# Designing a helical minibinder against a DUF2147 protein

An exposed hydrophobic loop beside charged β-strands poses a double problem. A binder must cover greasy side chains that could otherwise move, while finding partners for any charges and backbone groups it shields from water. Such a site lay on our target, a bacterial DUF2147 domain-containing protein.

Target sequence: MKKYLVLANFVFFMTQLLSAQSKDAIAGKWENPTKEGRLEIYERDNKFYGKLYWLKNMNDKNGNPKLDEGNPDPTLRNRHILGLEILRKFSYAGENVWDDGEIYDPKSGKIYKCKMTLKDSNTLQIRGYIGFSFLGRTEIWKRVNDAL

Starting binder: MTEFQKMKAAILEYLEVVKEDLSGWEEERARVLYGLEQAEKASEEEGEEGYEEFKEKVLKLLEELEARV

Predicted starting complex, target first:
């Protein structure tokens, strides 16, 4: 009796750990295809978010920080692009998919519906789209390790 | 009311969003619109099978356009 109870608790614990790791597999740091920006993806309030924590060129030609000047809301145009949370409100949908989220493109000032698929532990497909998923653009991001 | 009208509106919005990144945009937009018109007409005259044929042609064209954006 006692040994079976201990075994049952261990199996239950391992099952919970595997489930948490599955949805959290997207967390971490990612670099875009052009190597001009890096996202840090994290969980908040049972949703997933991502911020631009690094930019190759974080300053404009005059040495000033790049600002969110394309934003349709004039009260937001003075915020720095570095540190913006451009991925918002993704839900884990199973099978390495995080769906129902949004991506903000500071270049255009537009928000798109977005789906992320983890192709392998180091390869993240990010697809932004308008209305239907076939109306979009896909980028393949690679996991990075900022050792320094 | 109609899924087709919602899809058509989204396609037209998408074409405006990619306008600056797509050479020959006016010709490509016209091709997409023609395909959508044919899909709508086929739906009214031939039913689901006719609609799906033209819809697939439009989706293939949009896939090819995405590769150029």

All structures and binding effects here came from computational prediction, not from experiment.

Residues numbered above 100 belong to the target, and the rest to the 69-residue binder. Initially, binder helix 1 lay against target loop residues I130, F132, F134 and L135, while helix 3 also touched F134. Binder E66 and D21 paired with the strand arginines R127 and R137, respectively. Each mutant was compared with the working design, the best found up to that point, beginning with this one.

## K6->R and L62->V

K6 in helix 1 only grazed target F132, while L62 in helix 3 rested against F134. The pair was predicted to be harmful, and no reliable pose emerged. Valine is shorter than leucine and less suited to helices, which may have loosened the packing, though arginine's share was unknown.

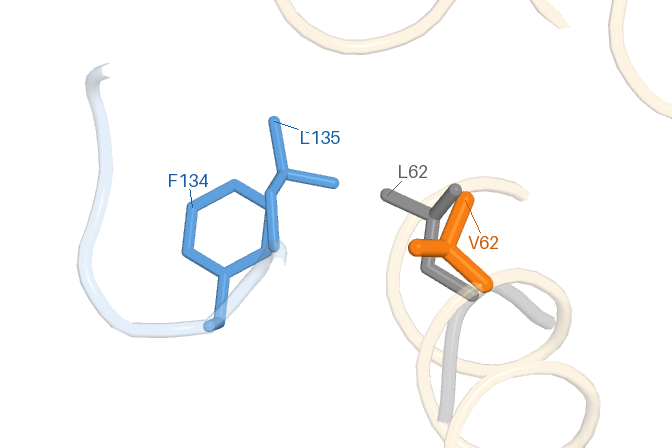
L62->V near target F134 and L135, with the old side chain gray, the new one orange and target residues blue, as in all close-ups. Dashes in these pictures mark polar contacts in a single prediction; the discussion ignores those that don't recur across predictions.

## E13->V and L62->Y

E13 lay against target I130, and L62 against F134. Predicted affinity was much lower, and the binding mode was uncertain. Valine could have weakened helix 1, or tyrosine could have crowded the target loop.

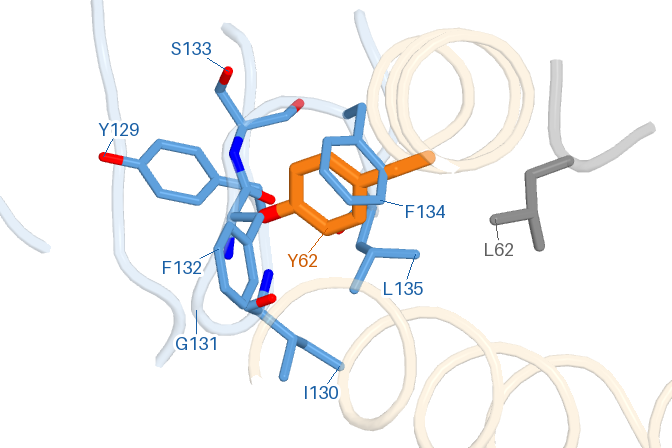
L62->Y, overlaid on the working design's pose, with the target loop from Y129 to L135.

## M7->F and D21->T

M7 touched both target F132 and F134, and D21, in a binder loop, formed a salt bridge with R137. These mutations were predicted to be severely damaging. The complex could not be placed with confidence. Threonine removed the charge facing R137, and a rigid ring may have fitted less easily than flexible methionine.

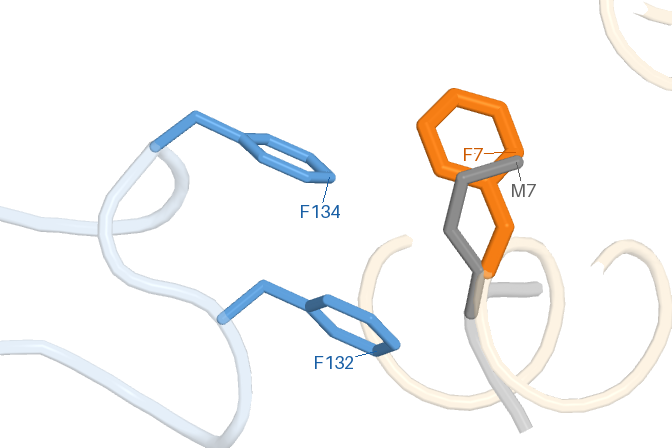
M7->F, overlaid on the working design's pose, beside target F132 and F134.

## E13->Q and L59->Y

E13 contacted target I130, while L59 in helix 3 contacted F134. The mutant had far lower predicted affinity and no dependable pose. Glutamine preserves glutamate's shape, so the bulkier, more polar tyrosine was a plausible cause, although not an isolated one.

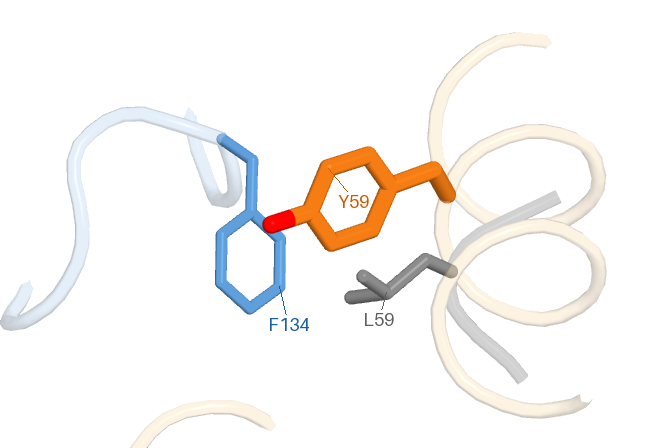
L59->Y next to target F134.

## V17->I and D21->S

V17 sat on target I130, one helical turn before the D21 salt bridge to R137. The combination was predicted to be very harmful, leaving the pose unresolved. Isoleucine added only one carbon, whereas serine, like threonine earlier, removed a charge. This suggested that R137 favored an acidic partner.

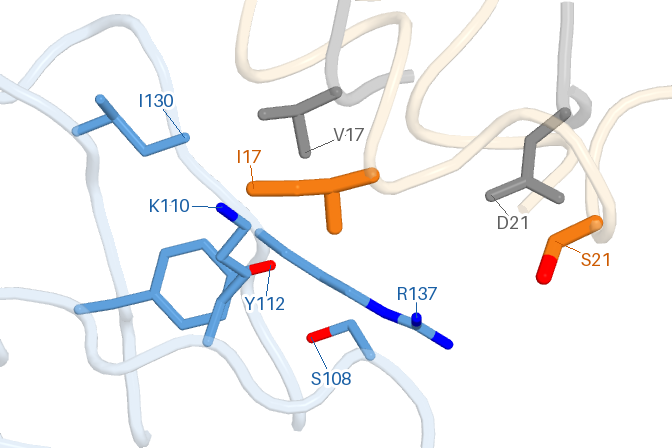
V17->I and D21->S among target S108, K110, Y112, I130 and R137.

## K6->F and E66->S

K6 brushed target F132, while E66 paired with R127 and lay against G136. Predicted affinity fell sharply, and no convincing complex formed. Phenylalanine might in principle have stacked with F132, but any such gain failed to show, and the cause of the loss remained unclear.

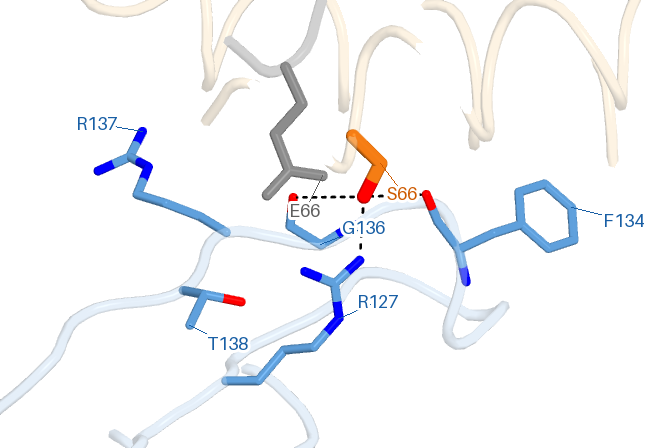
E66->S near target R127, F134 and G136 to T138.

## L59->A and E66->Y

Both positions anchored helix 3, L59 on target F134 and E66 on R127 and G136. Replacing them was predicted to be highly damaging. No trustworthy pose remained, perhaps because the helix lost nonpolar bulk and a charge pair at once.

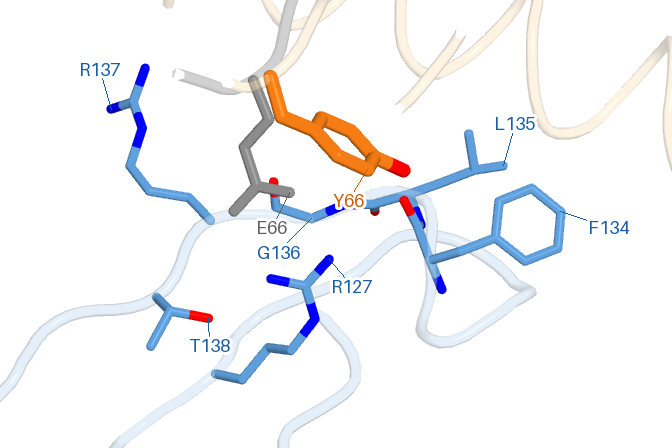
L59->A's companion mutation E66->Y, overlaid on the working design's pose, with target R127 and F134 to T138.

## Q38->E and A67->E

Neither Q38 in helix 2 nor A67 in helix 3 made a steady target contact. Predicted affinity was much lower, with no settled pose. The contacts did not explain this, although extra negative charge may have strained an already acidic binder.

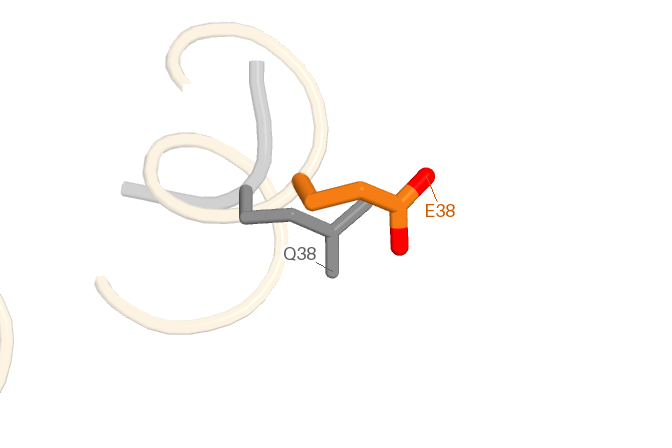
Q38->E, overlaid on the working design's pose, with no target residue near enough to draw.

## I11->L and E66->S

I11 nestled against target F134 and L135, and E66 met R127 and G136. This pair was predicted to be harmful.

The binder shifted, placing L11 on F132. S66 hydrogen-bonded to R127 and the backbones of F134 and G136, and touched L135. Elsewhere, E13 paired with K110, E63 reached F134, and the V69 backbone bonded to R127. However, M7 left F134, A10 left F132, and E13 left I130. The new polar contacts apparently did not repay the lost packing along helix 1.

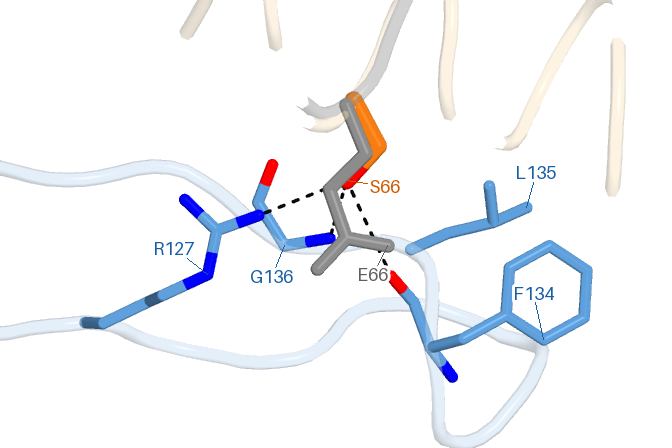
E66->S, with the old binder overlaid on the new pose, near target R127 and F134 to G136.

## I11->N and L62->K

Both original side chains touched target F134, and I11 also touched L135. The prediction was a large loss of affinity, with no credible pose. Polar and charged groups are costly to bury against hydrocarbon, which probably disfavored these replacements.

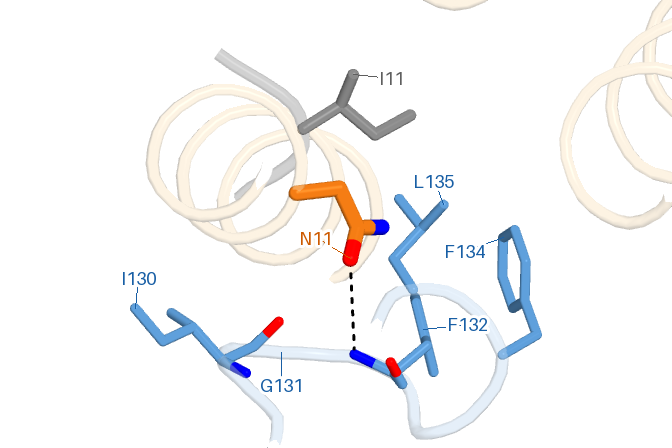
I11->N beside target I130, G131, F132, F134 and L135.

## E13->H and E66->K

E13 rested on target I130, and E66 paired with R127 while touching G136. The mutations were predicted to be tolerated, with affinity about unchanged, and the working design stayed as it was.

In a shifted pose, H13 still touched I130, while K66 had no steady contact. K6 settled on F132 and E28 paired with R137, but R31 came close to the like-charged R127. M7 and L59 left F134, and Y14 lost its hydrogen bond to the G136 backbone. The E66 salt bridge thus seemed dispensable when helix 2 offered another contact.

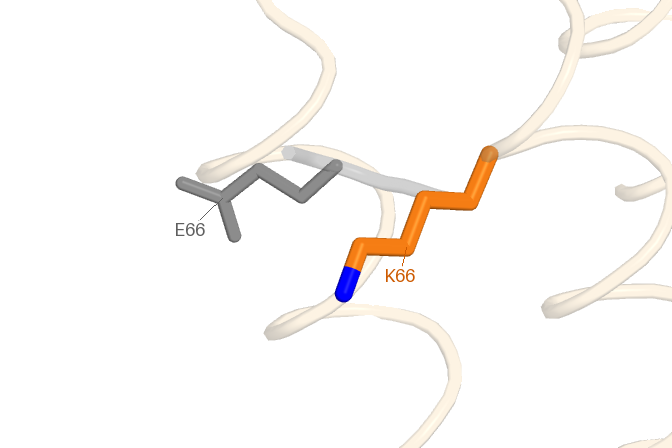
E66->K, with the old binder overlaid on the new pose and no target residue near enough to draw.

## K6->R and E66->L

K6 lightly touched target F132, and E66 contacted R127 and G136. Together the mutations were predicted to be strongly damaging, and the pose was indeterminate. Leucine could not pair with R127, but neither could the tolerated lysine, so charge loss alone was an insufficient explanation.

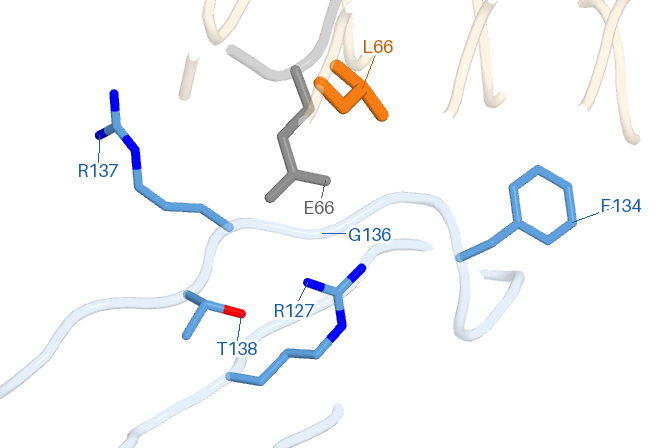
E66->L near target R127, F134 and G136 to T138.

## L62->V and E66->H

These helix 3 neighbors contacted target F134 and the R127/G136 patch, respectively. Predicted affinity dropped steeply, without a reliable pose. Shortening L62 while removing the nearby salt bridge may have left this helix with too little grip.

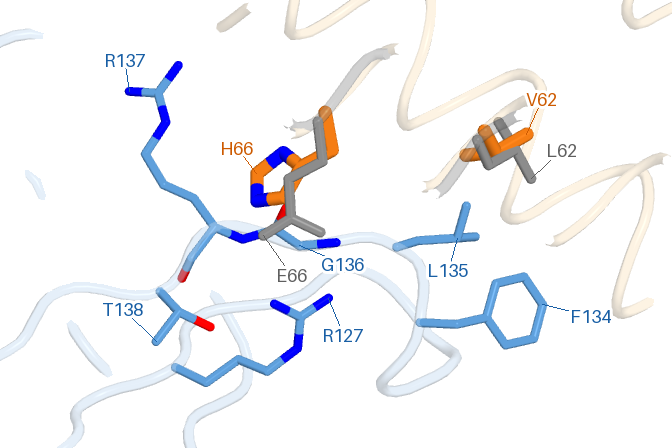
E66->H and L62->V, overlaid on the working design's pose, with target R127 and F134 to T138.

## V17->Y and V69->K

V17 lay on target I130, and the terminal V69 just reached R137. This mutant's changes were predicted to be very harmful, and its placement was uncertain. Tyrosine may have been too large for the space by I130, while lysine could have repelled R137.

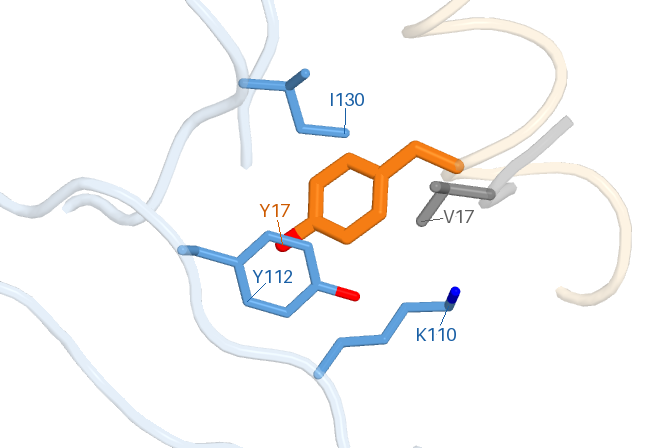
V17->Y, overlaid on the working design's pose, beside target K110, Y112 and I130.

## Y14->L and V17->A

Y14 spanned target I130, L135 and G136 and hydrogen-bonded to the G136 backbone, while V17 also covered I130. Predicted affinity was far lower. No firm pose was found, plausibly because both smaller side chains uncovered I130 and leucine offered no hydroxyl.

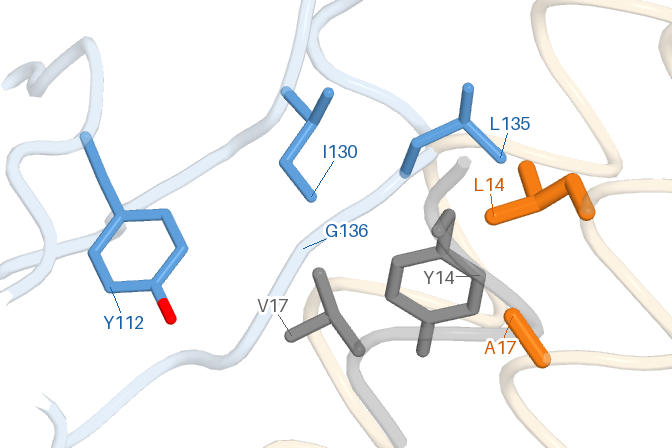
Y14->L and V17->A, overlaid on the working design's pose, with target Y112, I130, L135 and G136.

## E3->Q and I11->L

E3 had no lasting target contact, whereas I11 touched F134 and L135. The pair was predicted to be severely damaging and gave no dependable pose. Leucine branches differently from isoleucine, and its poor showing with two different partner mutations hinted that shape mattered here.

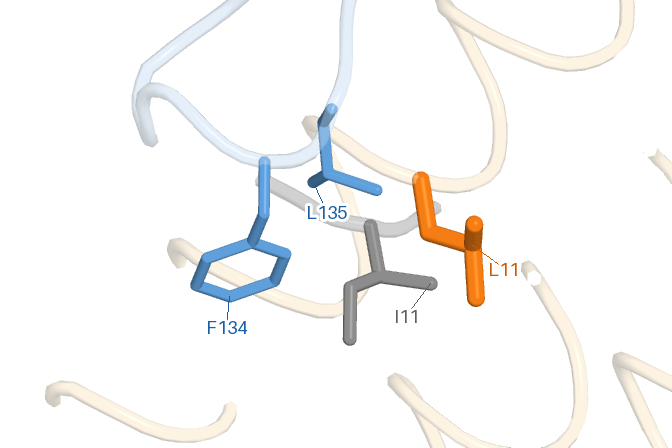
I11->L against target F134 and L135.

## G24->S and R31->N

Neither G24, in the loop after helix 1, nor R31 in helix 2 contacted the target steadily. The mutations were predicted to be highly advantageous, and this mutant became the working design.

The binder moved. N31 hydrogen-bonded to the G136 backbone, and S24 grazed R137. That arginine also gained a salt bridge from E28 and a hydrogen bond from the D21 backbone, while K6 settled on F132. M7 and L59 left F134, and E66 released R127.

The earlier E13->H, E66->K mutant had also engaged helix 2, but with R31 near R127. Neutral asparagine probably avoided such repulsion while satisfying a backbone group. Serine may have stiffened the binder loop, so neither mutation could take sole credit.

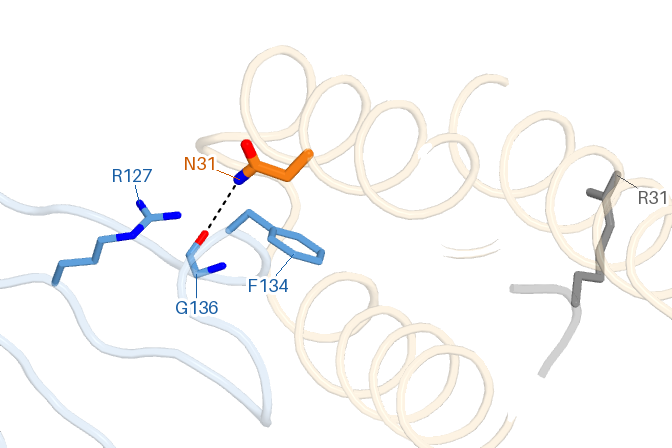
R31->N, with the old binder overlaid on the new pose, near target R127, F134 and G136.

## A10->S and E28->D

In the working design, now carrying S24 and N31, A10 touched target F132 and E28 paired with R137. Predicted affinity was higher, and both mutations were kept.

S10 and D28 preserved those contacts. In addition, S24 pressed more fully against R137, and E27 paired with R127 and hydrogen-bonded to the T138 backbone. The shorter aspartate may have drawn helix 2 toward the strands, although its effect was not separated from serine's.

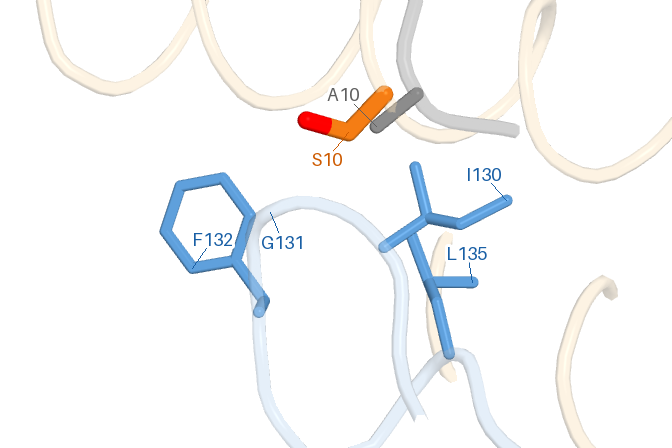
A10->S beside target I130, G131, F132 and L135.

## The resulting design

The best design carried A10->S, G24->S, E28->D and R31->N. Its predicted affinity was much higher than at the start, and its interface was modelled confidently.

Final binder: MTEFQKMKASILEYLEVVKEDLSSWEEDRANVLYGLEQAEKASEEEGEEGYEEFKEKVLKLLEELEARV

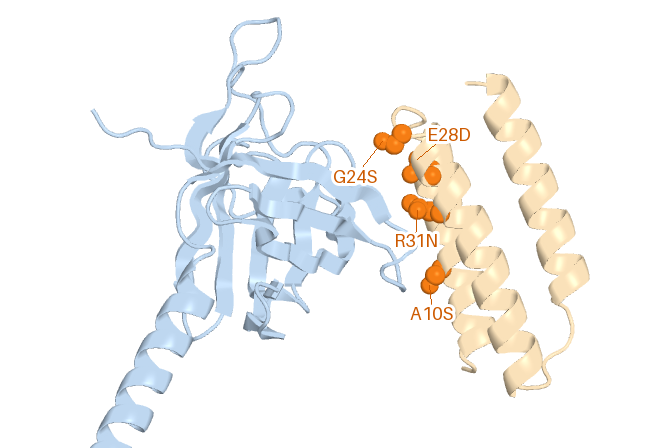
The final complex, with the target pale blue, the binder pale orange and side chains that differ from the start as orange spheres.

## What this target wants from a binder

The predictions favored close packing of helix 1 over the hydrophobic loop. Binder K6, M7 and the small S10 covered F132, and I11 covered L135. E13, Y14 and V17 surrounded I130, with V17 also reaching Y112. Y14 combined an aromatic surface with a hydrogen bond to the G136 backbone. Target F134, initially met by helix 3, ended up against Y34 and Q38 of helix 2.

Along the strands, the predictions favored acids and small neutral polar groups: D21 and D28 for R137, with S24 alongside, E27 for R127 and the T138 backbone, and N31 for the G136 backbone.

They disfavored mutants that removed the acid at 21, changed the size or shape of 7, 11, 14 or 17, or replaced L59 or L62 in the starting pose. Positive charge near the target arginines also seemed best avoided. Because every mutation came with a partner, these preferences remained inferences about individual positions.